# Substitutions in a nanobody against a GAF domain-containing protein

The target is a GAF domain-containing protein from Actinomycetes, possibly a single domain of it.

Target sequence: MRSRVVPDDGRRAVGRALALGVVGVGGRLDAEPADLAAAVAAVATRHDERTAARLERFAAVPDGAEAWTRDADGVFHRGVLTGGWRHDPDPLAWELDLTHVRPCRWDAAAPPPAVVEAFARGGLNFQRVRRA

Starting nanobody (VHH): EVQLVESGGGLVQAGGSLRLFCAASGFTISSQDMAWLRQAPGKRREWVAFIFDSGRIRYADSVKDRFTISRDNAKNTVSLQMNSLKPEDTAIYFCAAFDGYNYYSVEEATHWGQGTQVTVSS

The two are predicted to dock like this:
Amino acid sequence: MRSRVVPDDGRRAVGRALALGVVGVGGRLDAEPADLAAAVAAVATRHDERTAARLERFAAVPDGAEAWTRDADGVFHRGVLTGGWRHDPDPLAWELDLTHVRPCRWDAAAPPPAVVEAFARGGLNFQRVRRA
Amino acid sequence: EVQLVESGGGLVQAGGSLRLFCAASGFTISSQDMAWLRQAPGKRREWVAFIFDSGRIRYADSVKDRFTISRDNAKNTVSLQMNSLKPEDTAIYFCAAFDGYNYYSVEEATHWGQGTQVTVSS
């Protein structure tokens, strides 16, 4: 039998995000929420208040904000948020823990040192950049 | 040659049960995300149940608590136990296999079966 390398959920989630033009945060729900307020409440119940607060902050990020990700090949991508939060009902989105998303335009780009350092620490799918 | 072959479809009265089977040949299902989808007359094909390579399981809201997907790696089969059937469950049911690295939607199956008809009469 041939040995198989199984990528972790984070790398698959980034691949999906790049392919669909989205950025997101985790917080799996068992049912489709009616709106953002319902989603935040459901995340607080199913997970915890910290996760719910993260979702709320993510949804509040202004359009035009910058995000970064690194793909499975180590290539960095710069993203610009172009729309509001939505819930993705696709079962693959749920499997990859990428159901809370916003539209995002991605381009491959050379990252600033702070972004490189953030991703070197591990466990990070997306990095929001706060700039004046 | 890679094949998925569904069986177990048929005619059943509302409230009844059926068990569908999907036999895979030419590949090992244990390394794949597997799903059942269905297409009712005049409707788009819709996903019903997923069993992921991770072992996690997801059901469509319309079938949750009535249908159960399971995998038998030793027999290289996936099954769908369907209980409390309703006329709205009438459809052609398809087994599908997905390469976990190469798909981005539930409609991008690597392999599809030919489908098996399930008809639920009132």
């Amino acid at each position: 039998m041939r040995s198989r390398v199984v990528p972790d959920d984070g790398r698959r989630a980034v691949g999906r995000a790049l392919a669909l033009g989205v950025v997101g945060v985790g917080g799996r729900l068992d049912a489709e929420p009616a709106d953002l307020a319902a989603a935040v409440a459901a995340v607080a119940t199913r997970h915890d208040e910290r996760t719910a607060a993260r979702l709320e902050r993510f949804a509040a990020v202004p359009d035009g904000a910058e995000a970064w990700t690194r793909d499975a090949d180590g290539v960095f991508h710069r993203g610009v948020l172009t729309g509001g939060w939505r819930h993705d009902p696709d079962p693959l989105a749920w499997e990859l823990d990428l159901t809370h998303v916003r539209p995002c335009r991605w381009d491959a780009a050379a990252p600033p040192p702070a972004v490189v350092e953030a991703f070197a620490r591990g466990g990070l799918n997306f990095q929001r950049v706060r700039r004046a | 040659e890679v094949q998925l072959v569904e069986s177990g479809g048929g005619l059943v009265q509302a409230g009844g049960s059926l068990r569908l089977f999907c036999a895979a040949s030419g590949f090992t299902i244990s390394s794949q995300d597997m799903a059942w989808l269905r297409q009712a007359p005049g409707k788009r094909r819709e996903w019903v149940a997923f069993i992921f390579d991770s072992g996690r399981i997801r059901y469509a809201d319309s079938v949750k608590d009535r249908f159960t997907i399971s995998r038998d790696n030793a027999k290289n089969t996936v099954s769908l136990q369907m209980n409390s059937l309703k006329p709205e469950d009438t459809a052609i049911y398809f087994c599908a296999a997905f390469d976990g690295y190469n798909y981005y939607s539930v409609e991008e199956a690597t392999h599809w079966g030919q489908g098996t008809q399930v008809t639920v009469s009132s």

All structures and binding effects here are computed, not measured, and may be mistaken. Numbering is sequential along each chain rather than by an antibody scheme, and residues are the nanobody's unless marked as the target's.

The starting design sits against two helical patches. At one, framework W47, CDR2 residues F50, F52 and R58, and CDR3 residue V106 gather around target P91, while S54 and R56 of CDR2 make polar contacts with target E95. At the other, D33 of CDR1 pairs with target R12, and Y104 of CDR3 lies across target G15, R16 and A19. Each mutant is compared with its parent, the best design so far.

## 1. F50→M and R56→S

Together, F50→M and R56→S sharply lower predicted affinity. In the parent, F50 rests on target P91, while R56 forms salt bridges with target D9 and E95. The mutant cannot be placed reliably, and losing either the ring or the charge could be responsible.

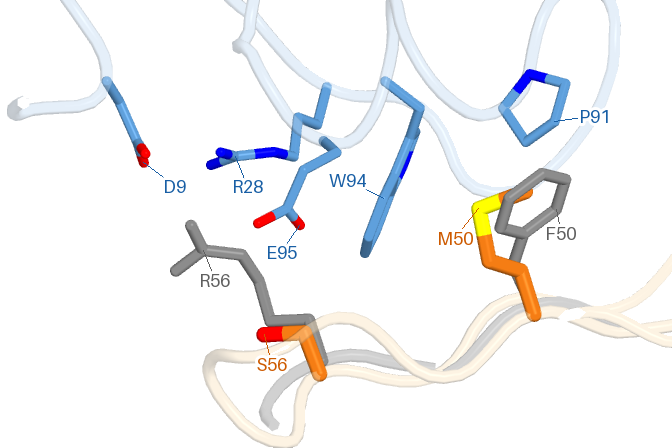
F50→M and R56→S overlaid on the parent's pose near target D9, P91 and E95, with old side chains gray, new ones orange and target residues blue. Throughout, dashed lines are the polar contacts of just the one model drawn; the text counts only contacts that most of the models share.

## 2. S54→L and Y104→R

Calculations indicate that S54→L with Y104→R strongly disfavors complex formation. No dependable pose emerges. Leucine cannot keep serine's hydrogen bond to target E95, and arginine may be repelled by target R16.

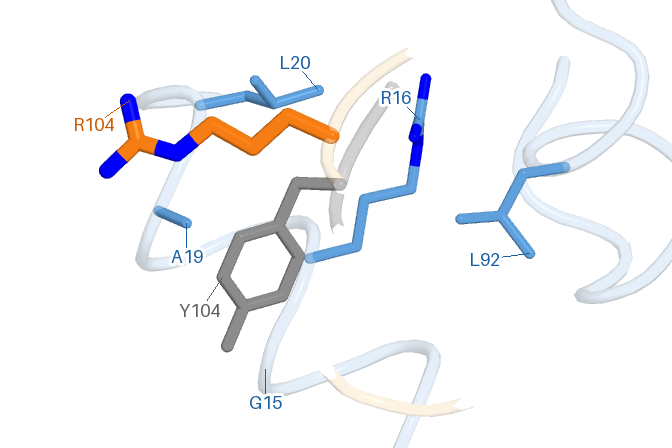
Y104→R beside target G15, R16 and A19.

## 3. R58→I and V106→H

The sequence containing R58→I and V106→H is predicted to bind far more loosely. Both original side chains touch target P91, and R58 also lies against target W94. Either substitution might disturb this packing, but the mutant's placement is uncertain.

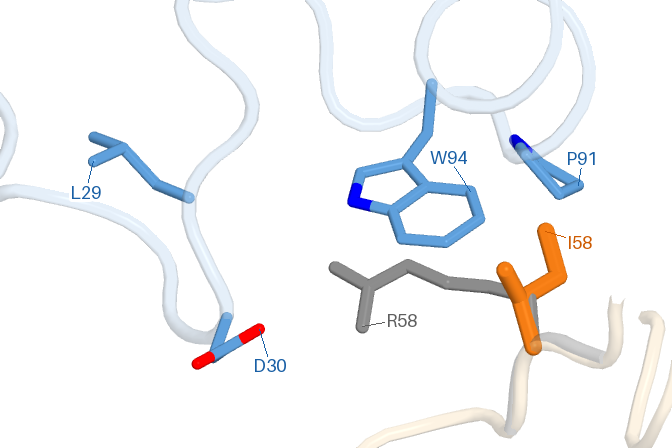
R58→I overlaid on the parent's pose, near target P91 and W94.

## 4. S54→L and G100→N

With S54→L and G100→N, binding is expected to deteriorate greatly. The parent's G100, in CDR3, makes a backbone hydrogen bond to target R12; the mutant's contacts are unresolved. Both mutants carrying L54 fare badly, which casts suspicion on it without isolating it.

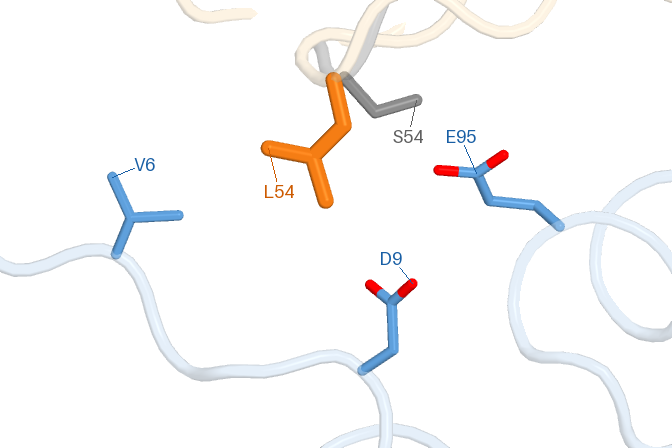
S54→L overlaid on the parent's pose, near target D9 and E95.

## 5. Y104→E

Y104→E registers a large drop in computed affinity. An acid might seem suited to nearby target R16, yet no convincing pose results. Target G15 and A19 offer a largely nonpolar surface, where burying a carboxylate is probably costly.

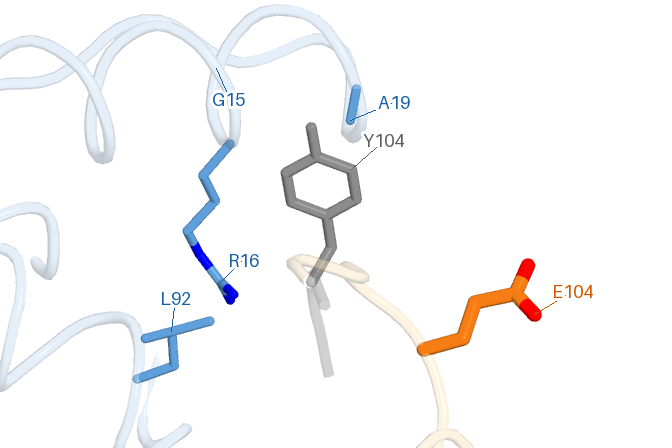
Y104→E overlaid on the parent's pose, near target G15, R16 and A19.

## 6. Y104→L

Y104→L raises predicted affinity. Leucine keeps the backbone hydrogen bond to target R16 and packs against target A19 and L20, suggesting that a compact hydrophobic group suits this patch. Elsewhere, R56 gains packing with target R28, and R58 leaves target P91. This mutant becomes the parent.

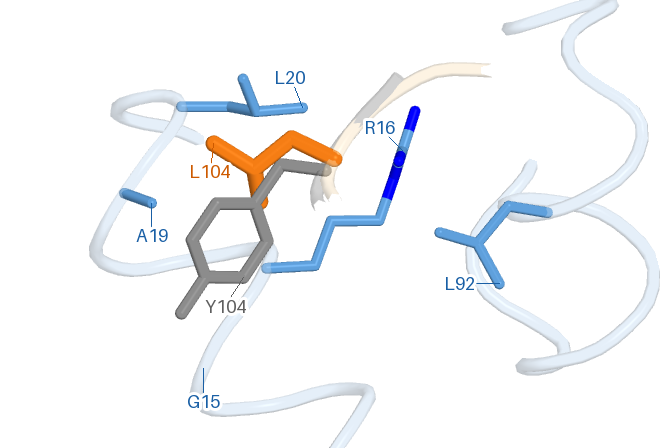
Y104→L beside target R16, A19 and L20.

## 7. R56→Y and Y101→L

R56→Y with Y101→L strongly disfavors the complex in the calculations. Tyrosine cannot reproduce the salt bridges of R56, and leucine replaces a CDR3 ring that touches target P7 and R12. The new pose is unreliable, and the two effects cannot be separated.

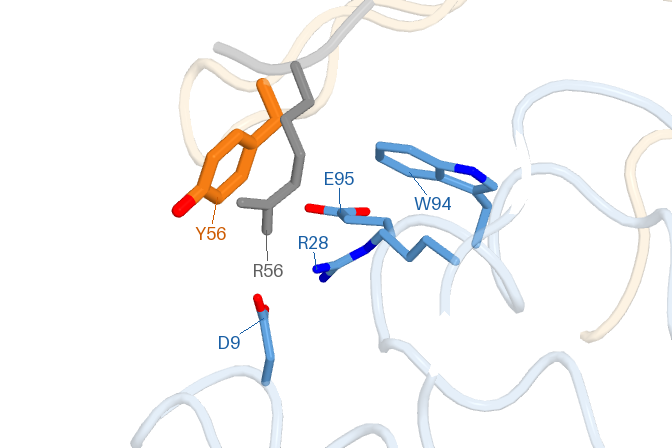
R56→Y beside target D9, W94 and E95.

## 8. D33→Y and V106→H

The mutant carrying D33→Y and V106→H is predicted to bind more tightly. Y33 trades the salt bridge to target R12 for a hydrogen bond and adds packing against target L92 and E95. H106 still touches target P91 and hydrogen-bonds to target D90.

The pose shifts: D53 of CDR2 now pairs with target R12, perhaps compensating for the lost acid, while F50 reaches target L92 and F52 reaches target W94. Y101, Y103 and L104 each give up some packing. Both substitutions carry forward, though neither can be credited alone.

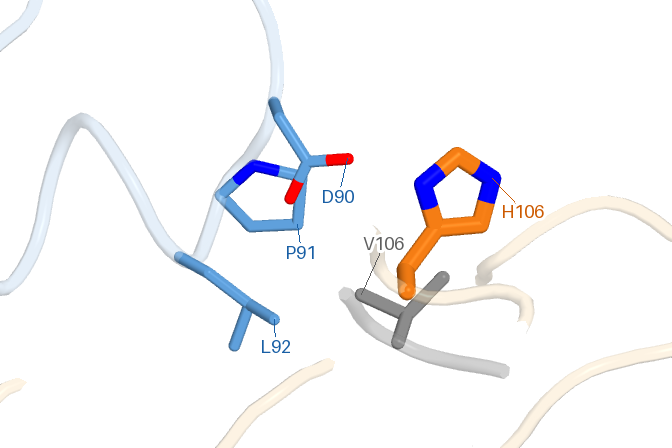
V106→H beside target D90, P91 and L92.

## 9. F50→S

For F50→S, modelled binding deteriorates severely. The parent's ring covers target P91 and L92. Serine is probably too small and polar to replace it, and the mutant finds no clear pose.

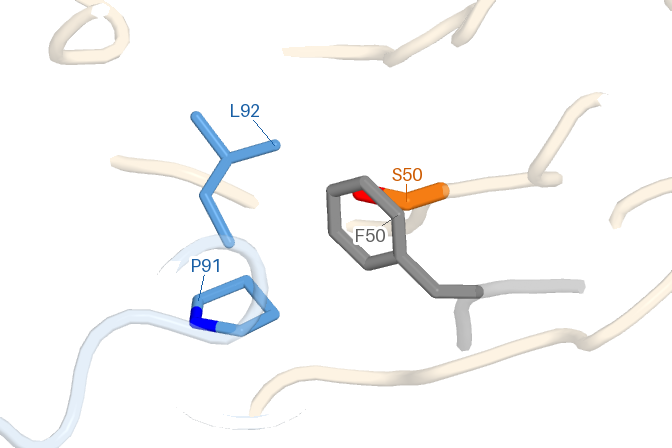
F50→S beside target P91 and L92.

## 10. F52→R and R58→Y

Computed affinity is far down for F52→R with R58→Y. In the parent, F52 lies against target P91, W94 and E95, while R58 touches target W94 and hydrogen-bonds to the backbone of target D30. Burying a charge or losing that bond could hurt, but no trustworthy pose shows which.

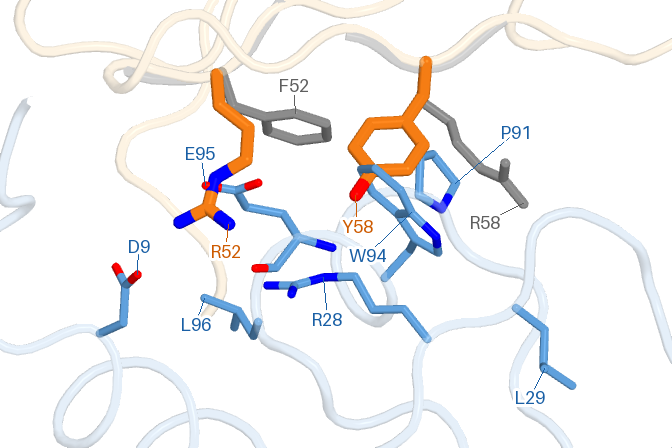
F52→R and R58→Y overlaid on the parent's pose, near target P91, W94 and E95.

## 11. F52→Y

F52→Y greatly lowers predicted affinity. Only a hydroxyl is added, yet the nanobody loses its well-defined placement. The space against target P91, W94 and E95 may be too snug for an extra polar group.

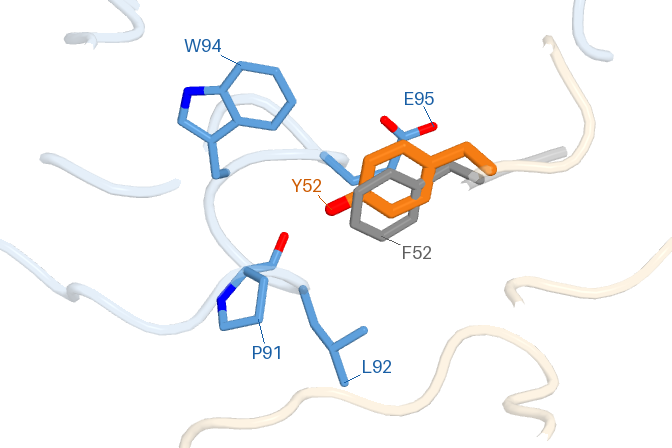
F52→Y overlaid on the parent's pose, near target P91, W94 and E95.

## 12. F50→Q and Y103→H

Calculations indicate that F50→Q with Y103→H heavily disfavors binding. Glutamine puts a polar group where F50 meets target P91 and L92, and histidine shrinks the CDR3 ring lying over target G15, R16 and A19. The new contacts are uncertain, but F50→S suggests that losing F50 could suffice.

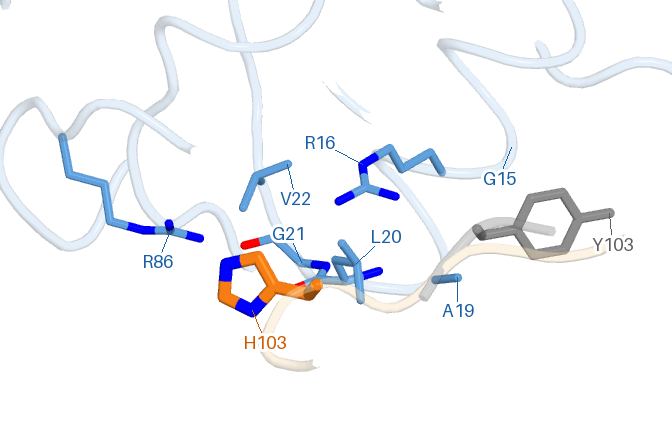
Y103→H overlaid on the parent's pose, near target G15, R16 and A19.

## 13. Y33→T and H106→V

The sequence containing Y33→T and H106→V binds more tightly in the model. T33 makes no consistent target contact. The restored V106 gives up the hydrogen bonds to target D90 but packs against target P91 and L92.

Y103 moves its packing from target G15 and R16 to target R12 and L92, and hydrogen-bonds to target R12. The smaller residue at 33 may make room for this move. This mutant becomes the parent.

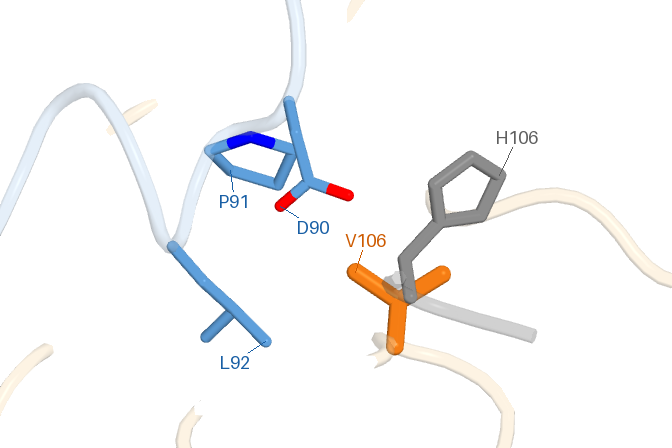
H106→V beside target D90, P91 and L92.

## 14. F50→W

For F50→W, binding is expected to worsen greatly. Tryptophan keeps contact with target P91 but loses target L92. The pose shifts, breaking the hydrogen bonds from R58 to target D30 and from L104 to target R16. The larger ring probably does not fit.

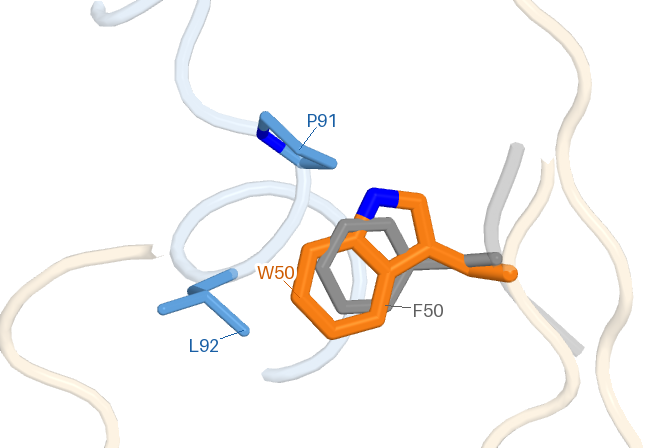
F50→W beside target P91 and L92.

## 15. F50→M and G100→A

F50→M with G100→A registers a drop in computed affinity. M50 touches target P91, but both it and V106 lose target L92, and R56 loses its packing with target R28. A100 makes a backbone hydrogen bond to target R12, which glycine only grazed. The lost packing plausibly outweighs that gain, though neither substitution is isolated.

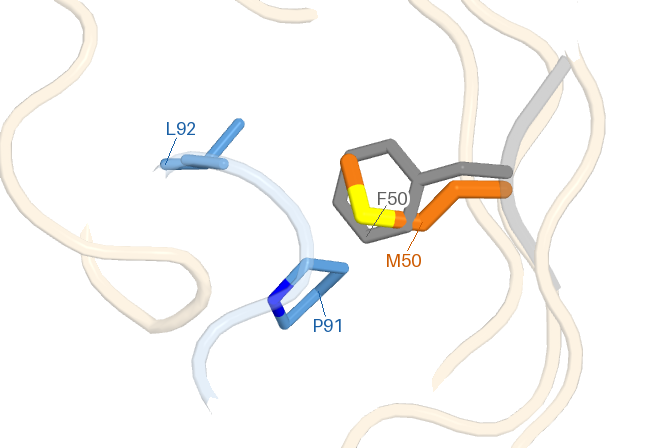
F50→M beside target P91 and L92.

## 16. F50→K

F50→K lowers predicted affinity steeply. No credible pose remains, consistent with a charged amine being poorly suited to the nonpolar target P91 and L92.

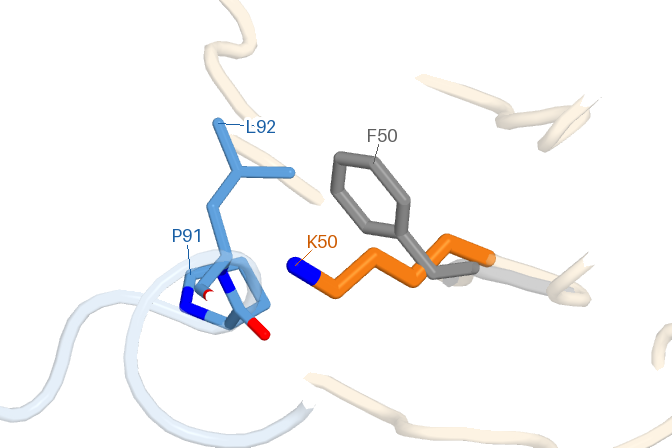
F50→K overlaid on the parent's pose, near target P91 and L92.

## 17. R56→K

R56→K is calculated to disfavor complex formation strongly. Lysine keeps the salt bridge to target E95 and the packing with target W94, but loses target D9 while staying near the positive target R28. Arginine's broader guanidinium group may be needed to span both acids.

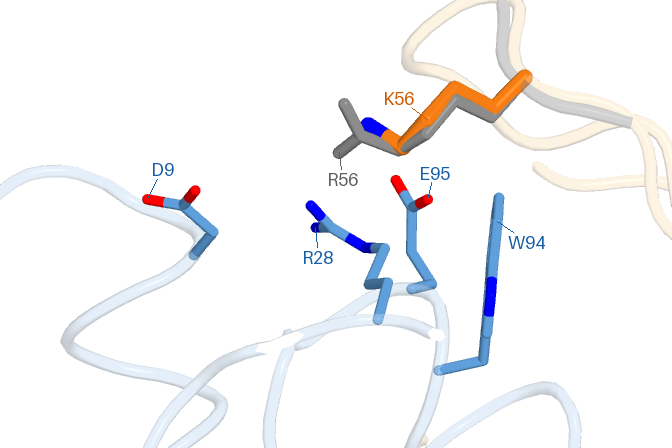
R56→K beside target D9, R28, W94 and E95.

## 18. R56→S

The R56→S mutant is predicted to bind more loosely. Serine hydrogen-bonds to target E95 but loses arginine's salt bridges and packing. F52 exchanges target W94 for target L92, and R58 loses its bond to target D30. The penalty is smaller than lysine's, perhaps because serine avoids repulsion from target R28, though the contacts do not settle this.

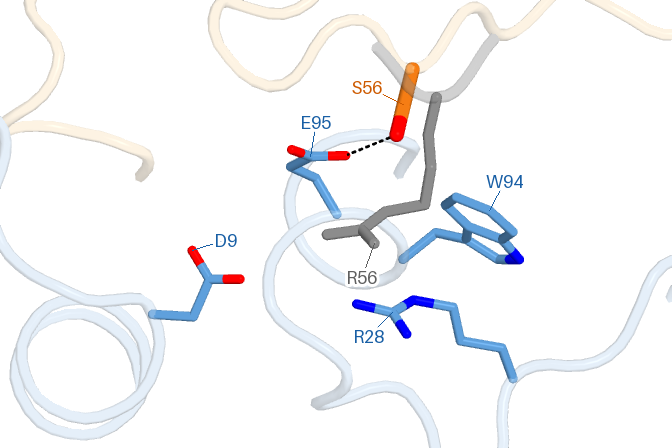
R56→S beside target D9, R28, W94 and E95.

## The best design

Mutant 13 ranks highest, with a confidently modelled interface and far better predicted binding than the start. Its net substitutions are D33→T and Y104→L.

Final sequence: EVQLVESGGGLVQAGGSLRLFCAASGFTISSQTMAWLRQAPGKRREWVAFIFDSGRIRYADSVKDRFTISRDNAKNTVSLQMNSLKPEDTAIYFCAAFDGYNYLSVEEATHWGQGTQVTVSS

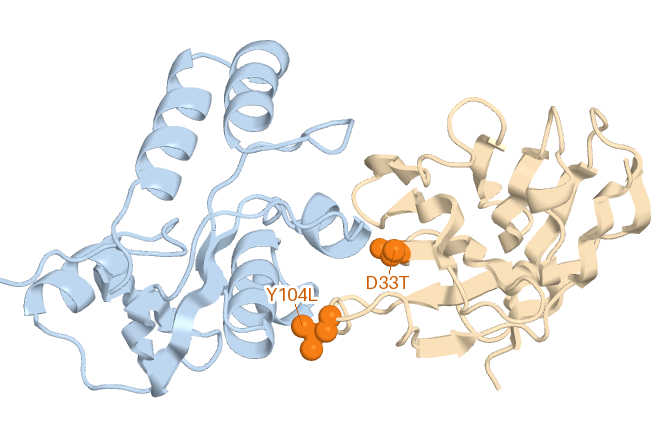
The final complex, with the target pale blue, the nanobody pale orange and side chains that differ from the start as orange spheres.

## What this target wants

The predictions favor a closely fitted hydrophobic cluster around target P91 and L92, built from W47, F50, F52 and V106. Phenylalanine is preferred at both 50 and 52. Polar, charged or bulkier residues at 50 are best avoided, as is even tyrosine at 52.

Around this cluster, they favor arginine at 56 to bridge target D9 and E95, with lysine a poor stand-in. The best model also pairs D53 with target R12, S54 with target E95, and R58 with the backbone of target D30, although none of these positions is tested alone.

Along the target helix from R12 to A19, the predictions favor leucine at 104 over tyrosine and disfavor glutamate there. They also favor a small, neutral threonine at 33, apparently leaving the ring of Y103 free to link target R12 with target L92, E95 and L96.